Q: What is the target?

A: It is an NFACT RNA-binding domain-containing protein from a viral metagenome, possibly just one domain of it. The binder is an antibody Fv. Every structure and outcome here is computed, with verdicts on binding drawn from scoring predicted interfaces rather than from measurement.

Q: The target sequence is: MYTEVFNGNYHIRLGKKQQENDNIIRTSPQTALWFHLKDFPSAHAVVTNIVKPGVYDKEVIIRAASLVKDNAKQGVNNLQKLSVNYLPIKNVKRTEIPGQVILTKTPKTIHI

The starting design is: VH: QVQLVQSGAEVKKPGSSVKVSCKVSGGSIRKGFTNWVRQAPGQGLEWMGRIIAFYGDTNYAQKFQGRVTITADESTSTAYMELSSLRSEDTAVYYCARMVNTSGLGIWGQGTMVTVSS VL: DIQMTQSPSSLSASVGDRVTITCQASQDIKFYLNWYQHKPGKAPNLLISDADTLHTGVPSRFSGSGSGTHFTFTISSLQPEDIATYYCQHDFNINLLTFGQGTKLEIK

Where is the site?

A: It lies mostly in target loops, around K16 to Q18, K38 to P41, K73 to V76, L79 to S83, I97 and Q100. Numbering runs sequentially along each chain, without an antibody numbering scheme. Each step edits the best design so far, called the template, and is compared with it.

Q: Step 1 combines heavy-chain Y55->D and light-chain D91->S. What happens?

A: Y55, in CDR-H2, rests against target F40 and L79, while D91, in CDR-L3, forms a salt bridge with target K73. The pair is predicted to impair binding and is dropped. The variant's pose is uncertain. Both a hydrophobic contact and a charge pair are presumably sacrificed, but their effects cannot be separated.

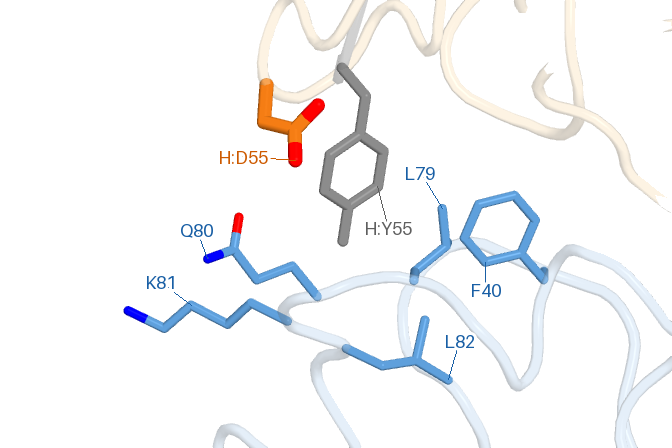
Heavy-chain Y55->D near target F40 and L79, with the old side chain gray, the new one orange and target residues blue. The close-ups each come from a single predicted structure, whose polar contacts are dashed; the discussion ignores those that don't recur across predictions.

Q: What about step 2, heavy-chain Y55->H with light-chain F31->W?

A: Y55 covers target F40 and L79, and F31, in CDR-L1, lies along target K16 and K17. Together the edits are predicted to be neutral, so the template stands. Keeping rings at both positions may preserve some contact, though the pose is too unreliable to tell.

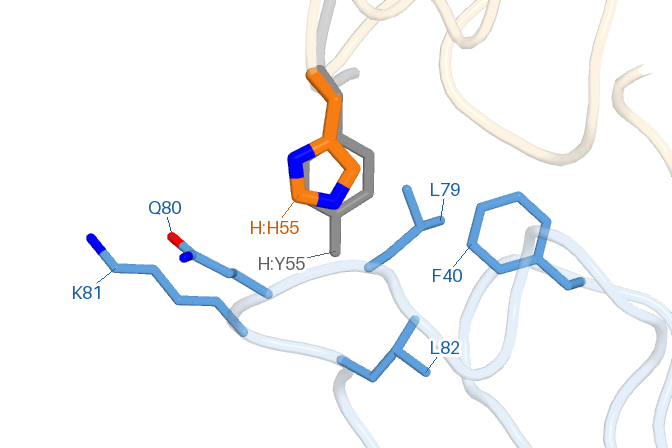
Heavy-chain Y55->H beside target F40 and L79.

Q: Step 3 is light-chain D91->R alone. How does it fare?

A: D91 pairs with target K73. The variant is a poorer predicted binder and is set aside. Its placement is doubtful, but a positive arginine would probably repel the lysine that aspartate attracts.

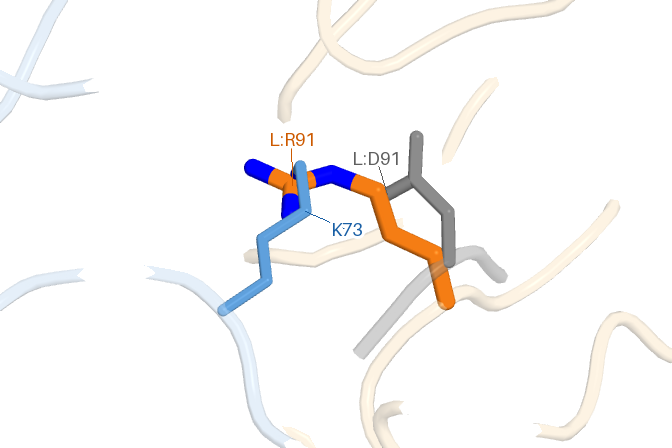
Light-chain D91->R near target K73, with the variant laid onto the earlier design's pose.

Q: And heavy-chain T102->Y in step 4?

A: T102, in CDR-H3, only grazes target P41 and Q100. The edit is a predicted loss and is not kept. No dependable pose emerges. Sparse contact need not mean spare room, and tyrosine may be too bulky here.

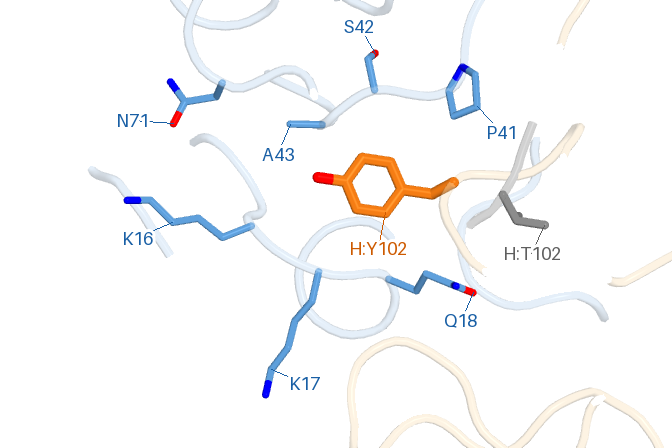
Heavy-chain T102->Y near target Q18 and P41.

Q: Step 5 pairs heavy-chain I52->Q with heavy-chain Y55->D. What follows?

A: Both original CDR-H2 residues sit against target F40 and L79. The variant is inferior by the score and is discarded. Its contacts cannot be trusted, but a polar amide and a carboxylate are plausibly poor cover for that hydrophobic patch. Neither edit can be blamed individually.

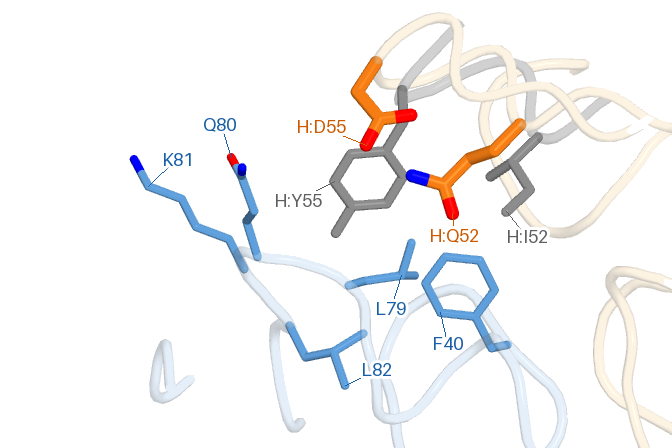
Heavy-chain I52->Q and Y55->D around target F40 and L79.

Q: What do light-chain F31->L and T56->I do in step 6?

A: F31 touches target K16 and K17, and T56, in CDR-L2, touches target I97. Predicted binding is essentially unchanged, and the template stays. L31 retains only K17, I56 still meets I97, and light-chain D52 loses its salt bridge to K17. These contacts may matter little, or gains and losses may cancel.

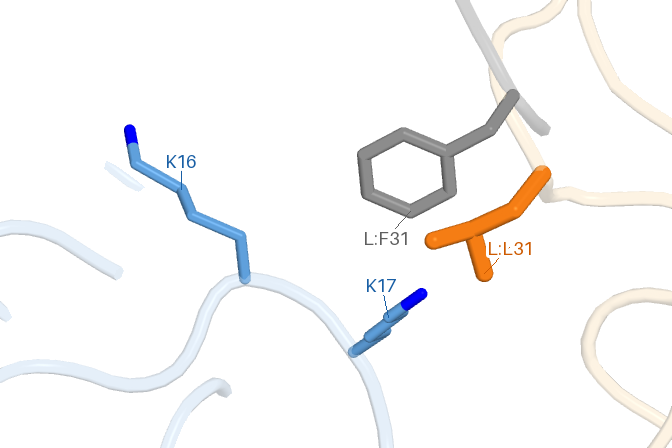
Light-chain F31->L beside target K16 and K17.

Q: Step 7 tries light-chain D91->L. What is the result?

A: The aspartate is the salt-bridge partner of target K73. Leucine is predicted to be deleterious and is rejected, with the pose unresolved. Since an uncharged replacement suffers as well as a positive one, the negative charge itself probably matters.

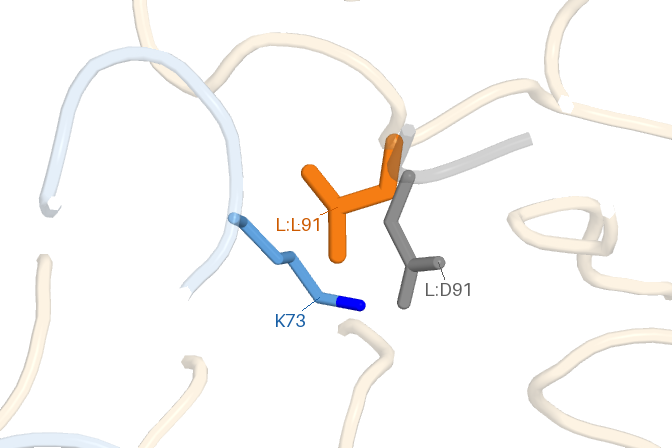
Light-chain D91->L near target K73.

Q: How about heavy-chain G32->R in step 8?

A: G32, in CDR-H1, makes a backbone-to-backbone hydrogen bond with target D39. The edit is predicted to impair binding and goes no further. There is no trustworthy pose. Although arginine could in principle pair with D39, the close backbone approach may depend on glycine's small size or flexibility.

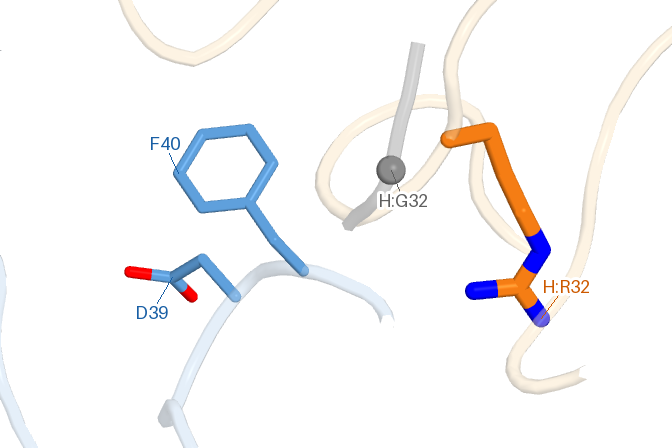
Heavy-chain G32->R next to target D39 and F40.

Q: Step 9 makes heavy-chain T102->F. How does that compare?

A: The threonine makes only glancing contact with target P41 and Q100. Phenylalanine gives a poorer predicted binder, again without a reliable pose, and is dropped. Both aromatics fare badly, which points to bulk or the loss of threonine more than to tyrosine's hydroxyl.

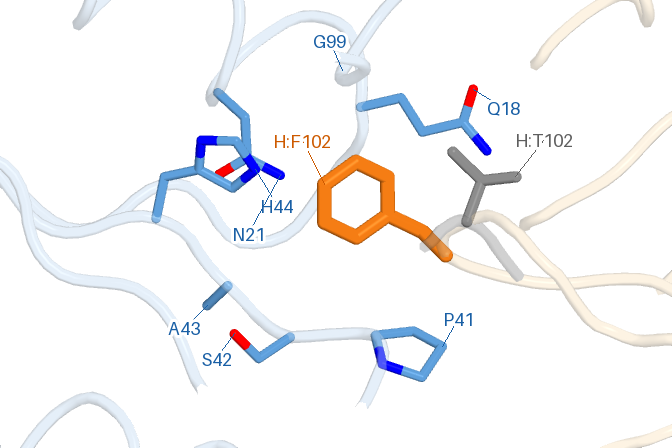
Heavy-chain T102->F near target Q18, P41 and G99.

Q: What comes of light-chain I94->Q in step 10?

A: I94, in CDR-L3, nestles against target K73, G75 and V76, and its backbone hydrogen-bonds to that of Q74. The result is a predicted loss, leaving the template as it is. The new arrangement is unclear. Glutamine keeps the backbone groups, so the likely cost is losing isoleucine's compact hydrophobic fit.

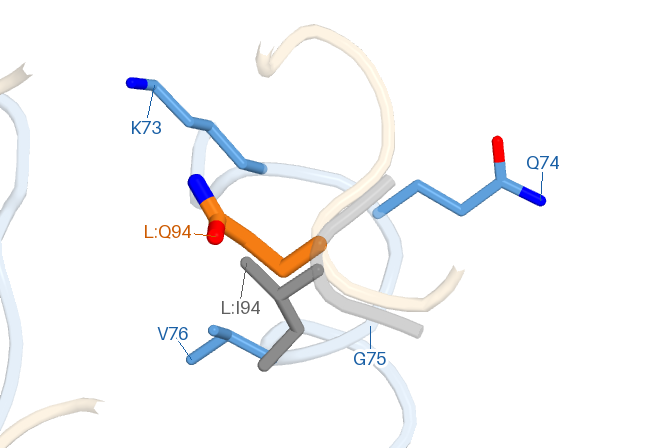
Light-chain I94->Q along target K73 to V76.

Q: Step 11 joins heavy-chain S103->Y with light-chain F92->Y. What happens?

A: S103, in CDR-H3, hydrogen-bonds to target K73. F92, in CDR-L3, leans on target Q74 and shares a backbone hydrogen bond with it. The pair is predicted to improve binding and becomes the template.

Y103 hydrogen-bonds to the backbone of target P41 and lies against both P41 and K73. Y92 still touches Q74, without the backbone bond. Heavy-chain F33 gains contact with target V76, and light-chain D91 adds a backbone hydrogen bond to K73, while heavy-chain I52 and M99 lose touch with L79 and P41, respectively. A tyrosine spanning two target loops is a plausible explanation, but neither edit is tested alone.

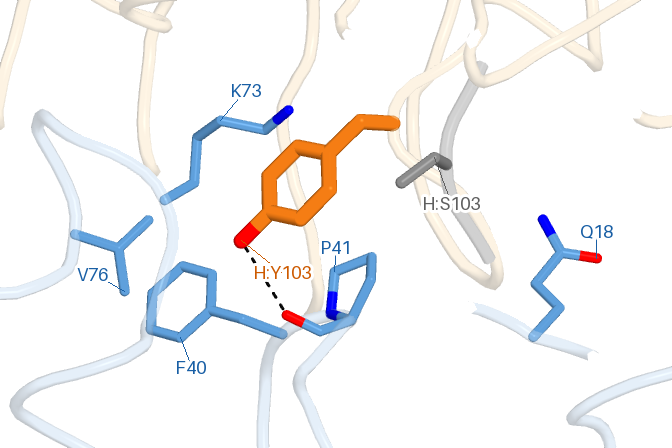
Heavy-chain S103->Y among target F40, P41, K73 and V76.

Q: And step 12, heavy-chain Y103->P?

A: Y103 links target P41 and K73 and bonds to the P41 backbone. Proline is far inferior by the score, so tyrosine stays. The pose is uncertain, but proline lacks tyrosine's reach, has no hydroxyl as serine and tyrosine do, and may distort the loop.

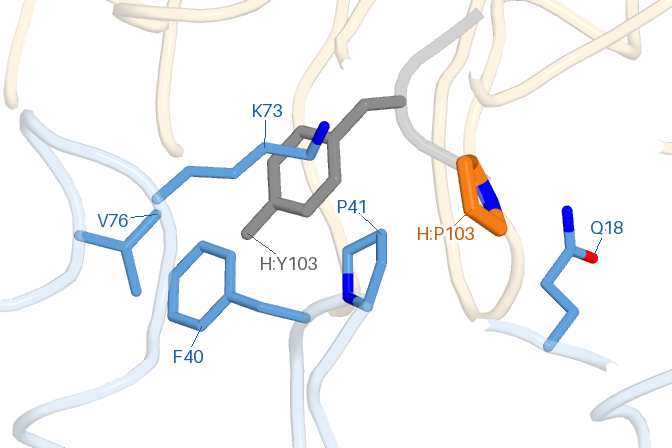
Heavy-chain Y103->P near target P41 and K73.

Q: Step 13 is heavy-chain F33->L. What does it do?

A: F33, in CDR-H1, contacts target F40 and V76. The edit is predicted to be beneficial and is carried forward. L33 keeps only F40, and heavy-chain K31 loses contact with target D39. These losses do not explain the gain, though a smaller hydrophobic residue may fit more comfortably.

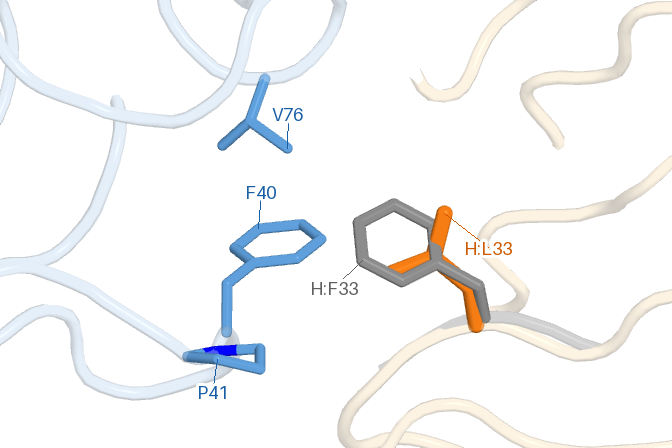
Heavy-chain F33->L beside target F40 and V76.

Q: What about heavy-chain D57->F with light-chain D52->N in step 14?

A: D57, in CDR-H2, brushes target L79, and D52, in CDR-L2, forms a salt bridge with target K17. Together they bring a large predicted loss and are discarded. F57 settles against L79, while N52 hardly reaches K17. The missing charge pair could contribute, but it also disappears in step 6 without a net cost, so the phenylalanine may be responsible too.

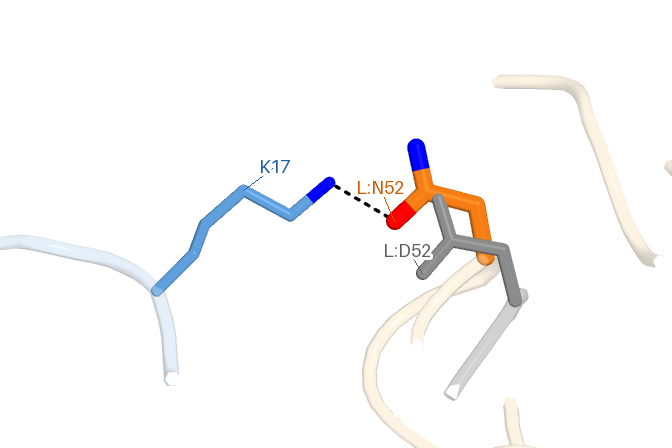
Light-chain D52->N near target K17.

Q: Step 15 tries heavy-chain T102->L. How does it fare?

A: In this template, T102 skims target Q18 and P41. The variant is a much poorer predicted binder and is not adopted. Yet L102 contacts target Q18, I97, G99 and Q100. Light-chain S49 and N93 gain hydrogen bonds to Q18 and Q74, respectively, and light-chain T53 meets Q18, while heavy-chain Y103 loses target V76. The added contacts do not account for the outcome. As with the aromatics, a larger side chain may push the loop out of its preferred position.

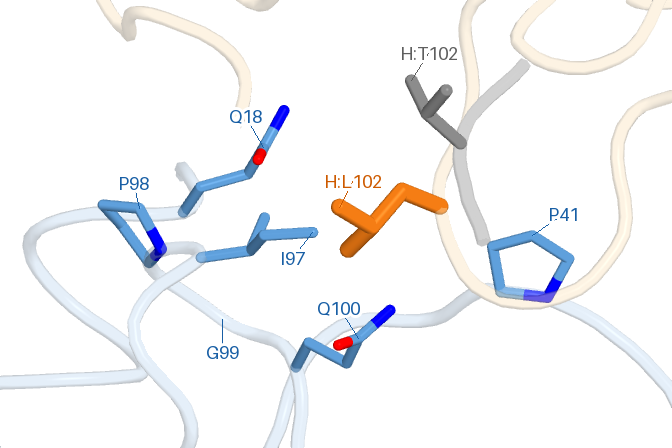
Heavy-chain T102->L among target Q18, I97, G99 and Q100.

Q: What follows from heavy-chain F54->K in step 16?

A: F54, in CDR-H2, has only marginal contact with target D39. The edit yields a large predicted gain and enters the template. K54 forms a salt bridge with D39 and a hydrogen bond to target S83. Heavy-chain K31 also regains D39 and bonds to the target K38 backbone, and heavy-chain D57 closes onto target L79. Lysine likely suits this acidic, polar spot, where phenylalanine offers neither charge nor a hydrogen-bond donor.

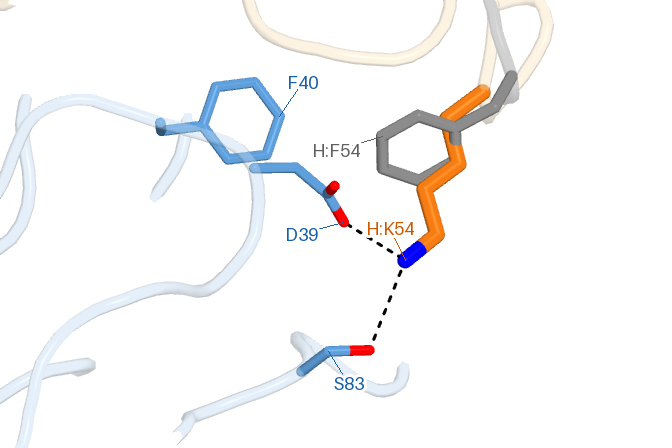
Heavy-chain F54->K near target D39 and S83.

Q: And light-chain N93->L in step 17?

A: N93, in CDR-L3, rests on target Q74. Leucine is predicted to impair binding, so asparagine stays. L93 scarcely meets Q74, neighbouring light-chain Y92 loses its contact and hydrogen bond with Q74, and heavy-chain M99 loses target P41. The polar asparagine may help hold this loop against the target's glutamine.

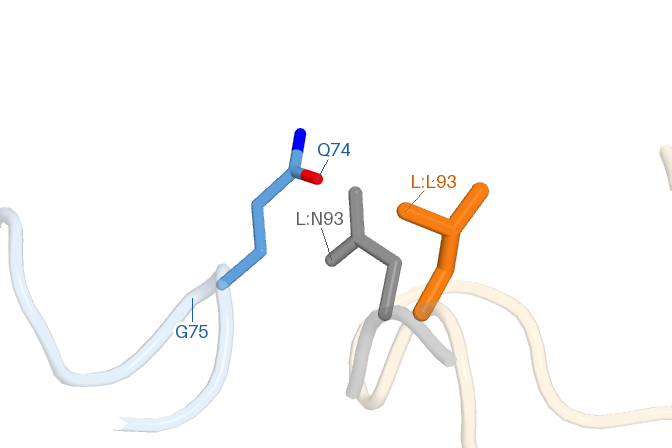
Light-chain N93->L beside target Q74 and G75.

Q: Step 18 makes heavy-chain R30->T. What is the effect?

A: R30, in CDR-H1, lightly touches target D39. The edit is predicted to be neutral and is not retained. T30 has no consistent target contact, suggesting that this position contributes little.

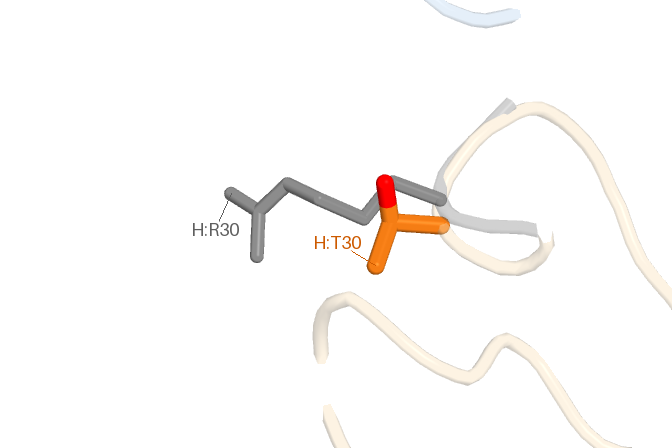
Heavy-chain R30->T, with no target residue close enough to be drawn.

Q: Which design is best overall?

A: It is the template from step 16, carrying heavy-chain F33->L, F54->K and S103->Y plus light-chain F92->Y. It is far superior to the start by the score, and its interface is predicted with confidence.

Its sequence is: VH: QVQLVQSGAEVKKPGSSVKVSCKVSGGSIRKGLTNWVRQAPGQGLEWMGRIIAKYGDTNYAQKFQGRVTITADESTSTAYMELSSLRSEDTAVYYCARMVNTYGLGIWGQGTMVTVSS VL: DIQMTQSPSSLSASVGDRVTITCQASQDIKFYLNWYQHKPGKAPNLLISDADTLHTGVPSRFSGSGSGTHFTFTISSLQPEDIATYYCQHDYNINLLTFGQGTKLEIK

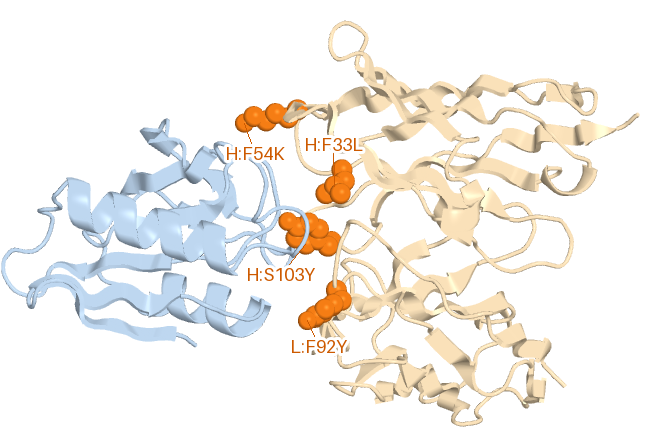
The whole final complex, with the target pale blue, the binder pale orange and side chains that differ from the start as orange spheres.

Q: What does this target want from a binder?

A: Around target D39, the predictions favor a positive hydrogen-bond donor at heavy-chain 54 and glycine at heavy-chain 32 for the backbone contact. Target F40 and L79 appear to want hydrophobic or aromatic cover from heavy-chain I52 and Y55, with leucine preferred to phenylalanine against F40 at heavy-chain 33.

At target K73, they favor the negative charge of light-chain D91 and a tyrosine at heavy-chain 103 that also reaches P41. Along target Q74 to V76, the preferred light-chain arrangement has an aromatic at 92, polar asparagine at 93 and hydrophobic isoleucine at 94. Light-chain D52 pairs with target K17, although its own importance is unsettled.

The predictions argue against larger hydrophobic or aromatic residues at heavy-chain 102, proline at 103, arginine at 32, and Q52 together with D55. On the light chain, they disfavor removing or reversing the charge at 91, leucine at 93 and glutamine at 94. Extra contacts alone do not assure a predicted gain, and the clearest benefit comes from matching a side chain's charge and hydrogen bonding to the target surface it faces.